# Edits to an antibody Fv against a lactococcin 972 family bacteriocin

The target is a lactococcin 972 family bacteriocin from Micrococcales.

Target sequence, whose residues carry no chain prefix: MRIKRNLITAGVAVSLLFGGSSAAFAATQYPAEGGTWQYGLDTWTPTASSSYQVGRCHGSTAKTSYGEVRSVNTAANSWSRASKAANYWGNSYYYRVC

Starting Fv, with heavy (HC) and light (LC) chains each numbered sequentially: VH: EVQLQQSGAELVRPGASVKLSCTTSGFDITINSIHWVKQRPEQGLEWIGRLQPEFWDEKYDPKFQGKATITVDTSSNTAYLHLSSLTSEDTAVYYCDGRERKKFVEYWGPGTSVTVSS VL: DIVMTQSPSSLTVTTGEKVTMTCKSSQSMSDSYNGYNLLTWYQQKPGQSPKLLIYWISKRSSGVPDRFTGSGSGTDFTLSISGVQAEDLAVYYCQNFYDGIFTFGAGTKLELK

A model of the two together, with the target as the first chain:
Amino acid sequence: MRIKRNLITAGVAVSLLFGGSSAAFAATQYPAEGGTWQYGLDTWTPTASSSYQVGRCHGSTAKTSYGEVRSVNTAANSWSRASKAANYWGNSYYYRVC
Amino acid sequence: EVQLQQSGAELVRPGASVKLSCTTSGFDITINSIHWVKQRPEQGLEWIGRLQPEFWDEKYDPKFQGKATITVDTSSNTAYLHLSSLTSEDTAVYYCDGRERKKFVEYWGPGTSVTVSS
Amino acid sequence: DIVMTQSPSSLTVTTGEKVTMTCKSSQSMSDSYNGYNLLTWYQQKPGQSPKLLIYWISKRSSGVPDRFTGSGSGTDFTLSISGVQAEDLAVYYCQNFYDGIFTFGAGTKLELK
Repeated sequence: MRIKRNLITAGVAVSLLFGGSSAAFAATQYPAEGGTWQYGLDTWTPTASSSYQVGRCHGSTAKTSYGEVRSVNTAANSWSRASKAANYWGNSYYYRVC
Repeated sequence: EVQLQQSGAELVRPGASVKLSCTTSGFDITINSIHWVKQRPEQGLEWIGRLQPEFWDEKYDPKFQGKATITVDTSSNTAYLHLSSLTSEDTAVYYCDGRERKKFVEYWGPGTSVTVSS
Repeated sequence: DIVMTQSPSSLTVTTGEKVTMTCKSSQSMSDSYNGYNLLTWYQQKPGQSPKLLIYWISKRSSGVPDRFTGSGSGTDFTLSISGVQAEDLAVYYCQNFYDGIFTFGAGTKLELK
């Protein structure tokens, strides 16, 4: 269960695998729940990150082979941020609303 | 075309502080990283640290912890290197190095010379 | 934490010769990132800023001539230049990434007769 103890959860699990395309390292999406979700990998370090901004309680998660970082619940219109050391493969990115 | 412009040469006294700037054009410092590199006269390269704002990724070589701080001002597309408690060992050229997040492409500034002299 | 040892510290050759220089890390770089190693090579020509030459041990950066070849594994890495050109006069640095820190070697200076 990746849901905080809040009564309302909606989320999309997106898993990006590095397959030799630079476009696979990062994305910006506009979830149905609203706001802006940015996620991906910095190729140099490598570091996986998931960041979300929306007009309601929210959070974000980055999961790698080295573990998982789940942001705290974040106030409306602030950016939630989660980042973790990563391999180039097997990274997962999530957002949530509360 | 990407360009990194660095501030002009600095002549400072021991114990002082200095703030070096690196202004980017054609390079988005909000999603990419800025690294700083030191090169003393006639010497090799030393990596100082990096800042990647979107990822909250700020890291320094232990030799520069407490000596160097990297900041960015996104409104002016400018990164800064703050050096404190200067000694003669801080006399060097300081390069900014902009690294694209998505691929192995980087851009170097021309360097800023800092001379610490009594 | 990591020491990168480059050898030789300098070498002098004539154009057209093959050059080989080495870079050794004090710790193994076999901590793979899905089969990738983060060893890079930089070229710094006199009076210029450094330039990325090779990443992931052996991948040439855009615009880097085929005469530059990177190789190695574990702790031992090699940069070779087949048929050295006059414009290759430079200091060559390796750089490792380990535990969040990038570390340069001391460099190999290439001089031409």

All structures and binding outcomes here come from a structure prediction model, and none is measured experimentally.

## Round 1: HC Glu54Ile/Arg101His/Phe104Tyr

HC Glu54 grazes Gln38, Ser49 and Ser51. HC Arg101 contacts Leu41 and Asp42 and forms backbone hydrogen bonds with Thr43, while HC Phe104 rests against Thr43 and Trp44. Predicted affinity after the edits stands far below that of the parent sequence, here the starting Fv. No reliable binding pose emerges, so contacts cannot explain the loss.

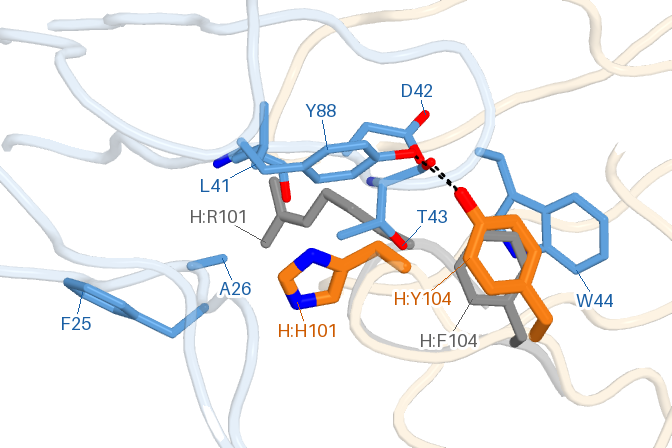
HC Arg101His/Phe104Tyr near Asp42, Thr43 and Trp44, with old side chains gray, new ones orange and target residues blue. Only one of the repeated predictions is pictured each time, with dashes for its possible hydrogen bonds; the text counts only contacts that most of the models share.

## Round 2: HC Glu54Ile/HC Arg99Lys/LC Tyr36Ile

HC Glu54 skims Gln38, Ser49 and Ser51, HC Arg99 contacts Trp44, and LC Tyr36 contacts Tyr88. Per the model, the edits probably boost affinity, and the variant becomes the parent sequence. HC Ile54 packs against Gln38 and makes backbone hydrogen bonds to Ser51 and Arg81, while the other edited positions keep their partners. HC Phe55 trades Leu41 and Asp42 for Gln38, Tyr39 and Ser51. An uncharged isoleucine may seat this loop better on the target's strands, although its contribution is not isolated.

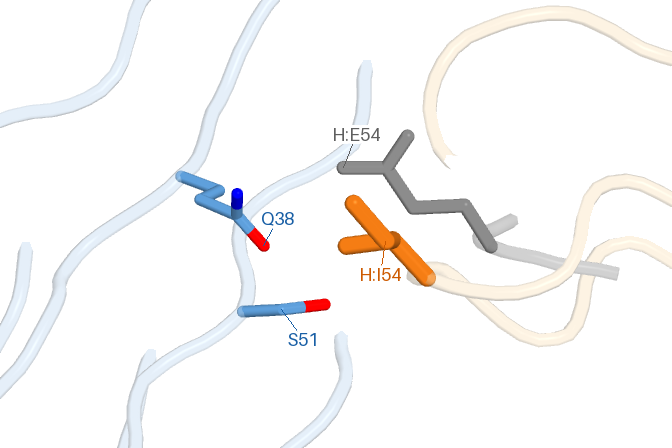
HC Glu54Ile beside Gln38 and Ser51.

## Round 3: HC Ile54Tyr/HC Lys102Leu/LC Phe102Ala

HC Ile54 lies against Gln38, HC Lys102 against Phe25, and LC Phe102 against Trp44 and Thr45. The prediction is that binding goes down. HC Tyr54 adds a hydrogen bond to Thr28 and HC Leu102 meets Ala24, but LC Ala102 makes no lasting contact. Lost aromatic cover on Trp44 may outweigh the gains.

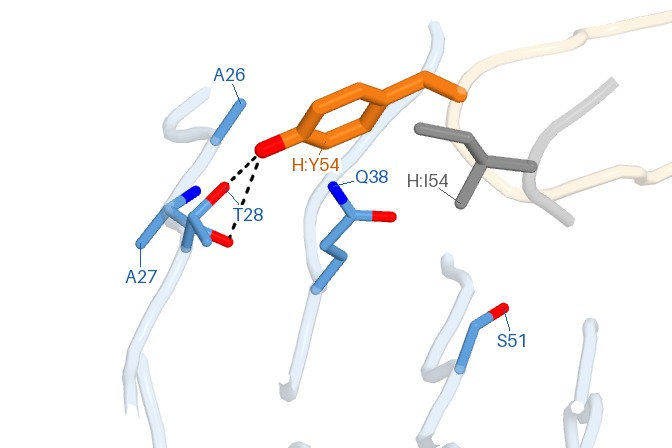
HC Ile54Tyr near Thr28, Gln38 and Ser51.

## Round 4: LC Asn34Gln/Leu38Ile

LC Asn34 hydrogen-bonds to Asn87 and touches Trp89, and LC Leu38 contacts Tyr88. The modelled variant binds less tightly than the parent sequence. LC Gln34 keeps only Trp89, and LC Ile38 meets Pro46 instead of Tyr88. Both edits conserve chemistry, which suggests that this target loop is sensitive to side-chain length or branching.

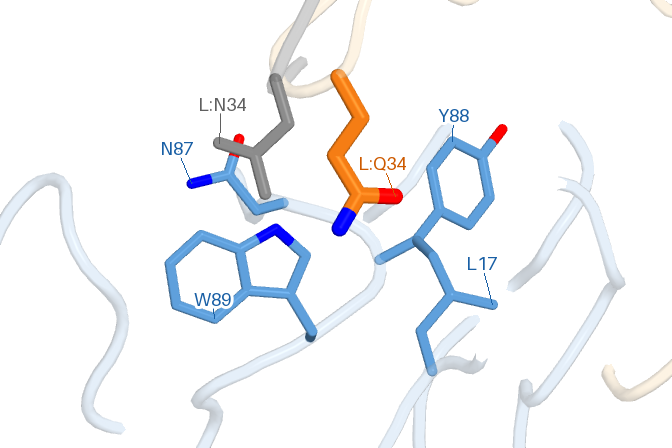
LC Asn34Gln near Asn87, Tyr88 and Trp89.

## Round 5: HC Phe55Leu/LC Ser32Thr

HC Phe55 spans Gln38, Tyr39 and Ser49 through Ser51, while LC Ser32 brushes Tyr66 and Asn87. Computed affinity falls below that of the parent sequence. LC Thr32 gains a backbone hydrogen bond to Tyr66, and HC Leu55 sits on Asp42, Thr47 and Ser49. Leucine probably covers the two strands less well than a flat ring.

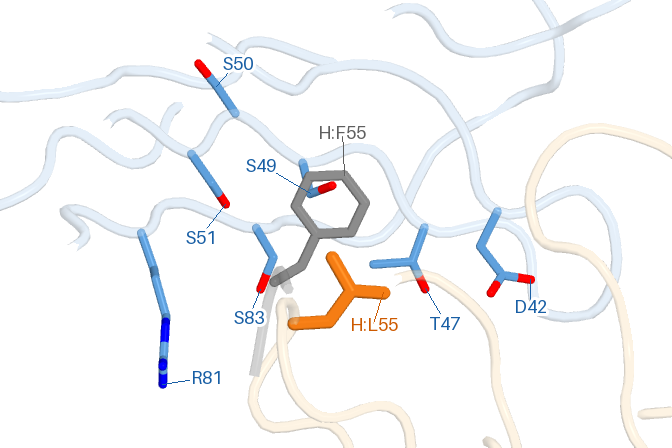
HC Phe55Leu near Asp42, Thr47 and Ser49.

## Round 6: HC Ser33Val/Lys99Leu

HC Ser33 just reaches Asp42, and HC Lys99 lies against Trp44. Per the model, the pair probably lowers affinity sharply. The variant cannot be placed with confidence. A positive charge beside the tryptophan ring may matter, but no contacts are available to support this.

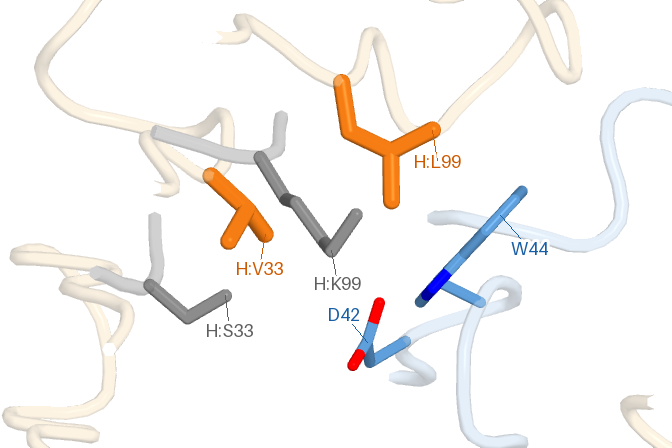
HC Ser33Val/Lys99Leu with Asp42 and Trp44.

## Round 7: HC Phe55Met/LC Ile36Pro/LC Phe97Trp

HC Phe55 bridges the Gln38 and Ser51 strands, LC Ile36 contacts Tyr88, and LC Phe97 contacts Thr45. The model's call is that binding is down. LC Pro36 adds Trp89, and LC Trp97 adds Pro46 and a hydrogen bond to the Thr45 backbone. HC Met55, however, reaches only Asp42 and Ser49, and this smaller footprint may cost more than the LC gains.

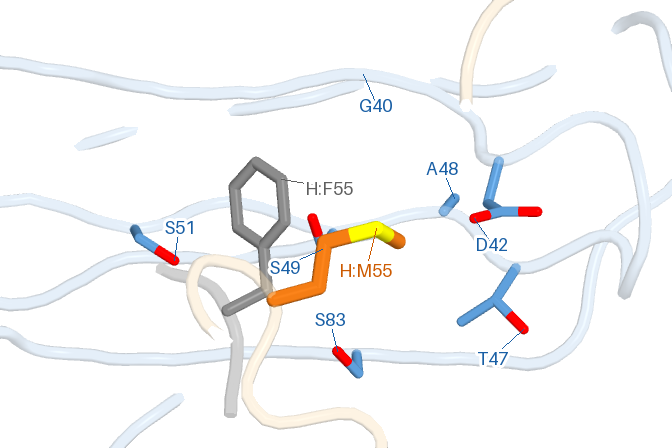
HC Phe55Met near Asp42, Ser49 and Ser51.

## Round 8: HC Trp56Arg/Lys99Asp/Phe104Leu

HC Trp56 rests on Arg81, while HC Lys99 and HC Phe104 both contact Trp44. The variant is predicted to bind far less tightly than the parent sequence. Its pose is uncertain, so repulsion from Arg81 and poorer packing around Trp44 are only possibilities.

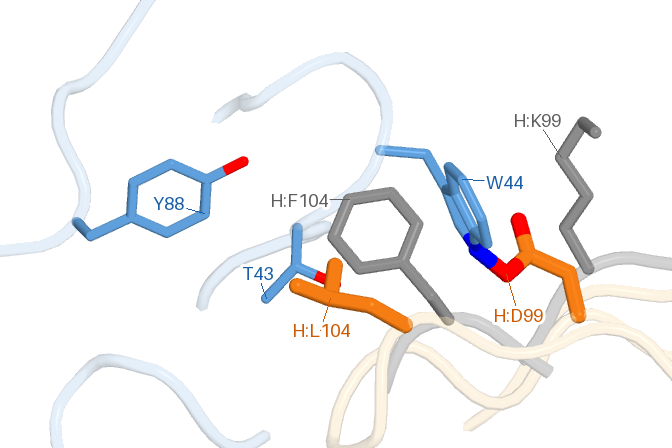
HC Lys99Asp/Phe104Leu near Thr43, Trp44 and Tyr88.

## Round 9: HC Arg50Ser/LC Tyr33Met

HC Arg50 contacts Thr45. LC Tyr33 touches Pro46 and Tyr88, with backbone hydrogen bonds to Tyr66 and Asn87. Expected affinity stands below that of the parent sequence. HC Ser50 loses Thr45, probably because it is too short, and LC Met33 keeps Pro46 and Tyr66 but releases Asn87 and Tyr88. Either loss could account for the decline.

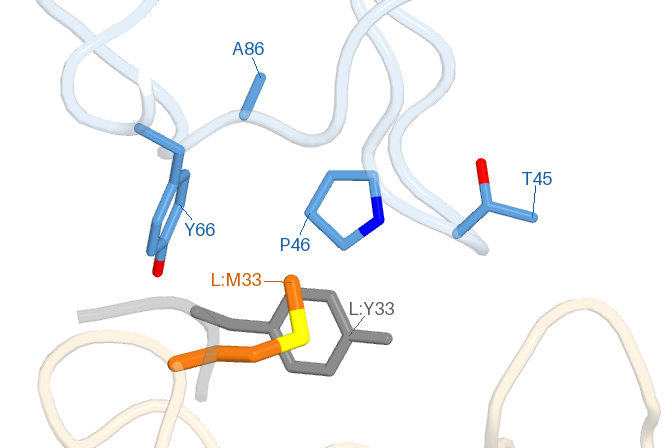
LC Tyr33Met near Pro46 and Tyr66, with the old binder laid onto the new pose.

## Round 10: HC Phe55Glu/Lys103Leu

HC Phe55 covers the strands around Tyr39 and Ser50, and HC Lys103 makes a backbone hydrogen bond to Trp44. The model indicates that the edits probably lower affinity greatly. The Fv shifts, HC Glu55 only grazes Arg81, and the backbone bond of HC Leu103 goes to Thr43. A carboxylate is likely a poor substitute for the ring's broad packing surface.

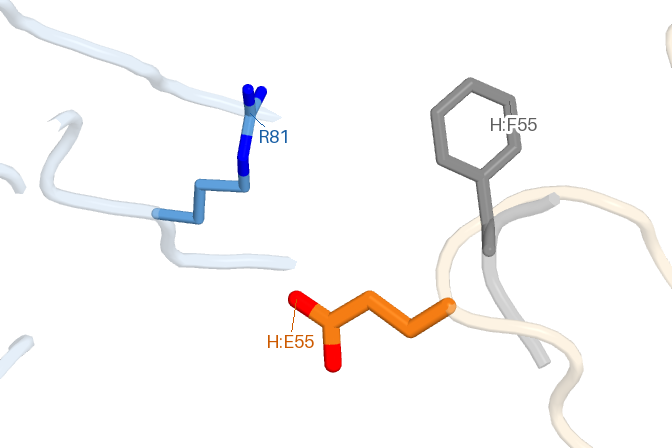
HC Phe55Glu near Arg81, with the old binder superposed on the new pose.

## Round 11: HC Phe104Pro/LC Asn34Trp/LC Phe97Leu

HC Phe104 contacts Thr43 and Trp44, LC Asn34 holds Asn87 and Trp89, and LC Phe97 meets Thr45. Predicted binding is down steeply. HC Pro104 scarcely reaches its partners, LC Trp34 relocates to Thr45, Pro46, Tyr66 and Ala85, and LC Leu97 keeps Thr45. HC Lys103 loses its backbone bond to Trp44, possibly because the adjacent proline distorts the loop.

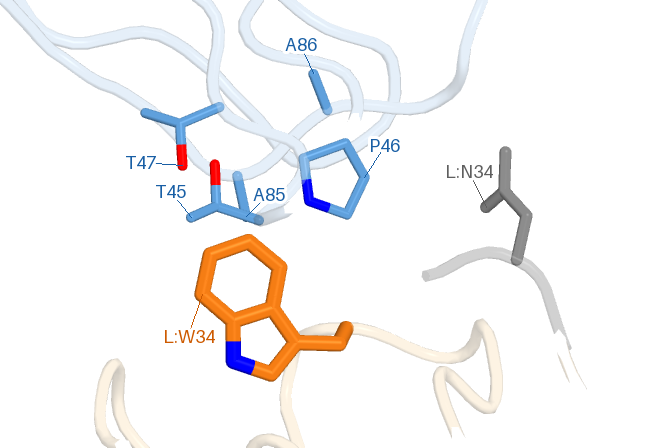
LC Asn34Trp near Thr45, Pro46 and Ala85, with the old binder laid onto the new pose.

## Round 12: HC Trp56Gly/LC Phe97Thr

HC Trp56 lies against Arg81, and LC Phe97 against Thr45. The modelled variant binds more tightly than the parent sequence and replaces it. HC Gly56 only brushes Arg81, LC Thr97 retains Thr45, and HC Asp57 newly contacts Ser83. Removing bulk may let the HC loop settle closer, though neither edit is tested alone. HC Arg101 loses a salt bridge to Asp42, which therefore appears dispensable.

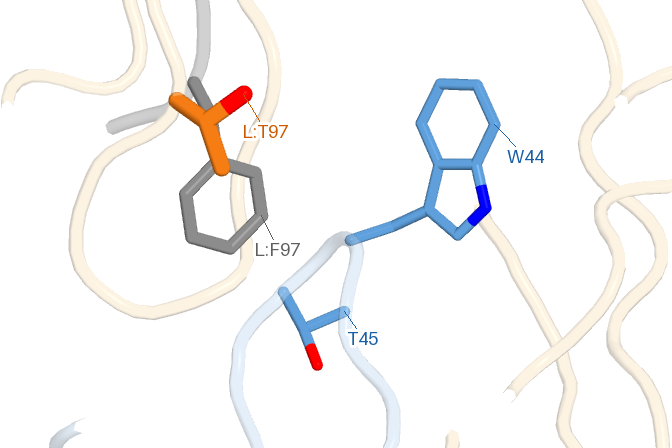
LC Phe97Thr beside Trp44 and Thr45.

## Round 13: HC Phe104Tyr/LC Ser32Glu/LC Gly100Phe

HC Phe104 sits on Thr43 and Trp44, LC Ser32 skims Tyr66, and LC Gly100 skims Thr45. Computed affinity stands far below that of the new parent sequence. HC Tyr104 adds a hydrogen bond to the Thr43 backbone, LC Glu32 stays peripheral, and LC Phe100 contacts Thr45, Thr47 and Ala85. HC Asp57 loses Ser83, but the contacts do not readily explain so large a drop.

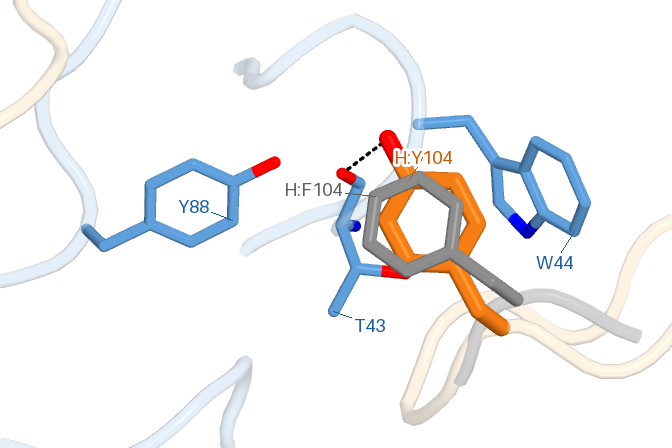
HC Phe104Tyr near Thr43, Trp44 and Tyr88.

## Round 14: HC Phe55Leu/LC Thr97Ile/LC Gly100Val

HC Phe55 spans the Gln38 and Ser51 strands, and LC Thr97 contacts Thr45, which LC Gly100 just reaches. Per the model, the edits probably cut affinity substantially. HC Leu55 retains only Ser49, both new LC residues make marginal contact, and LC Asn34 releases Asn87. Reduced strand coverage again seems likely to contribute.

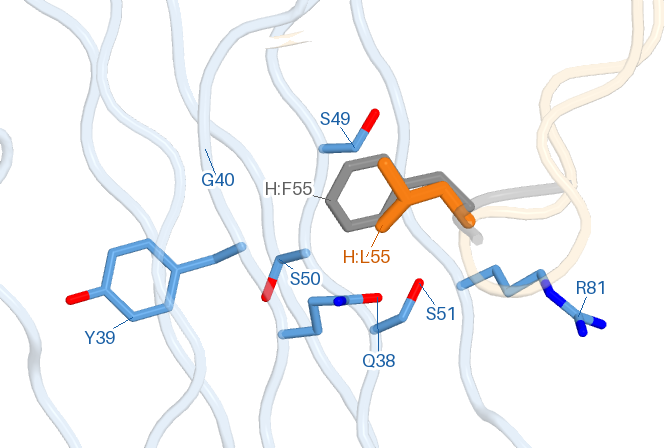
HC Phe55Leu near Gln38, Tyr39 and Ser49 through Ser51.

## Round 15: HC Asp57Glu/LC Leu38Gly/LC Gly100Tyr

HC Asp57 contacts Ser83, LC Leu38 contacts Tyr88, and LC Gly100 grazes Thr45. The model's call is much weaker binding. None of the new residues holds a stable target contact, and HC Arg50 loses Thr45. Glycine probably leaves a gap beside Tyr88, while tyrosine may be too bulky near Thr45.

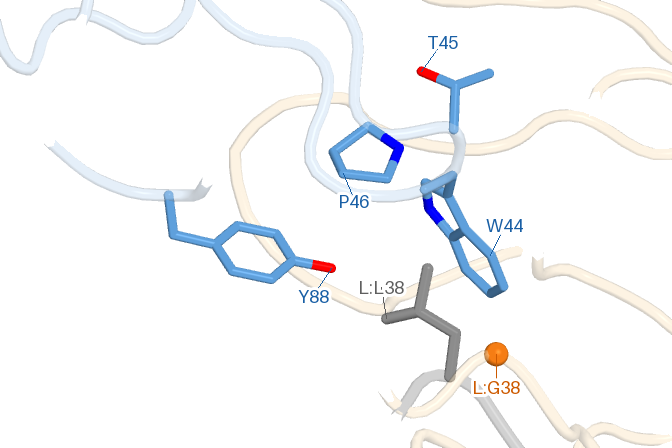
LC Leu38Gly near Trp44, Pro46 and Tyr88.

## Round 16: HC Lys99Asp/HC Phe104Trp/LC Leu38Val

HC Lys99 and HC Phe104 both touch Trp44, and LC Leu38 supports Tyr88. The variant is expected to bind far less tightly than the parent sequence. No dependable pose results, leaving the cause open, although reversed charge and added bulk beside Trp44 are plausible contributors.

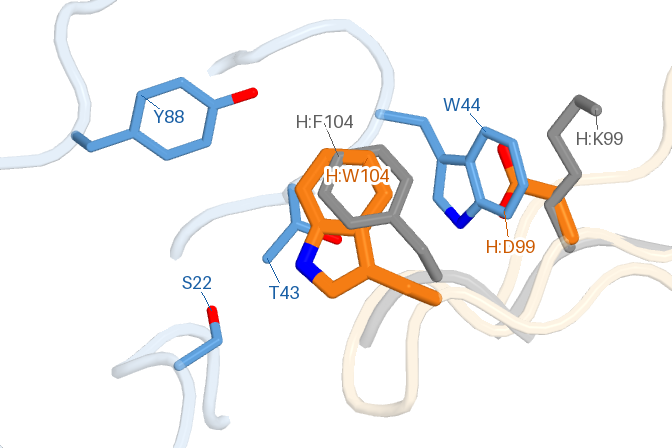
HC Lys99Asp/Phe104Trp near Thr43 and Trp44, with the variant laid onto the earlier design's pose.

## Final design: HC Glu54Ile/Trp56Gly/Arg99Lys with LC Tyr36Ile/Phe97Thr

The best design carries the edits of rounds 2 and 12. It has a confidently modelled interface and is predicted to bind far better than the starting Fv.

Final sequence: VH: EVQLQQSGAELVRPGASVKLSCTTSGFDITINSIHWVKQRPEQGLEWIGRLQPIFGDEKYDPKFQGKATITVDTSSNTAYLHLSSLTSEDTAVYYCDGKERKKFVEYWGPGTSVTVSS VL: DIVMTQSPSSLTVTTGEKVTMTCKSSQSMSDSYNGINLLTWYQQKPGQSPKLLIYWISKRSSGVPDRFTGSGSGTDFTLSISGVQAEDLAVYYCQNTYDGIFTFGAGTKLELK

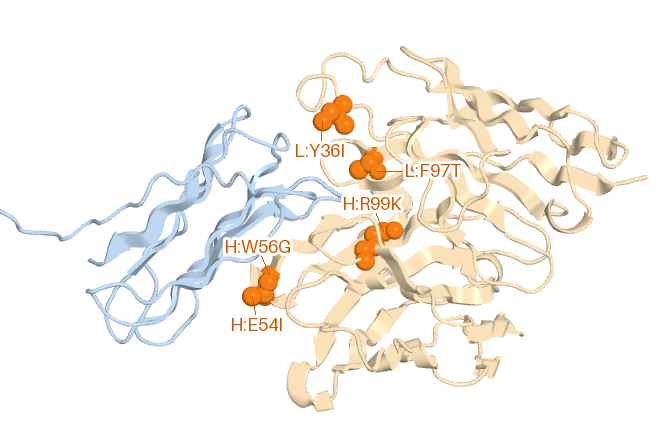
The final complex, with the target pale blue, the binder pale orange and side chains that differ from the start as orange spheres.

## What the predictions favor

The interface centers on the target loop from Thr43 to Pro46. The predictions favor phenylalanine at HC 104 and LC 102 against Trp44, with lysine or arginine at HC 99. HC Glu100, HC Arg101 and HC Lys103 supply backbone hydrogen bonds to this loop, while HC Arg50 and LC Thr97 contact Thr45.

On the strands, the favored combination is isoleucine at HC 54, a phenyl ring at HC 55 and glycine at HC 56. The loop from Asn87 to Trp89 suits a short amide at LC 34 and the aliphatic LC Ile36 and LC Leu38, with LC Tyr33 nearby on Pro46.

The predictions argue against replacing HC Phe55 or HC Phe104, placing leucine or aspartate at HC 99, shortening LC Leu38, or enlarging LC Gly100, even when new contacts appear. Because every round combines edits, these single-position preferences remain inferences.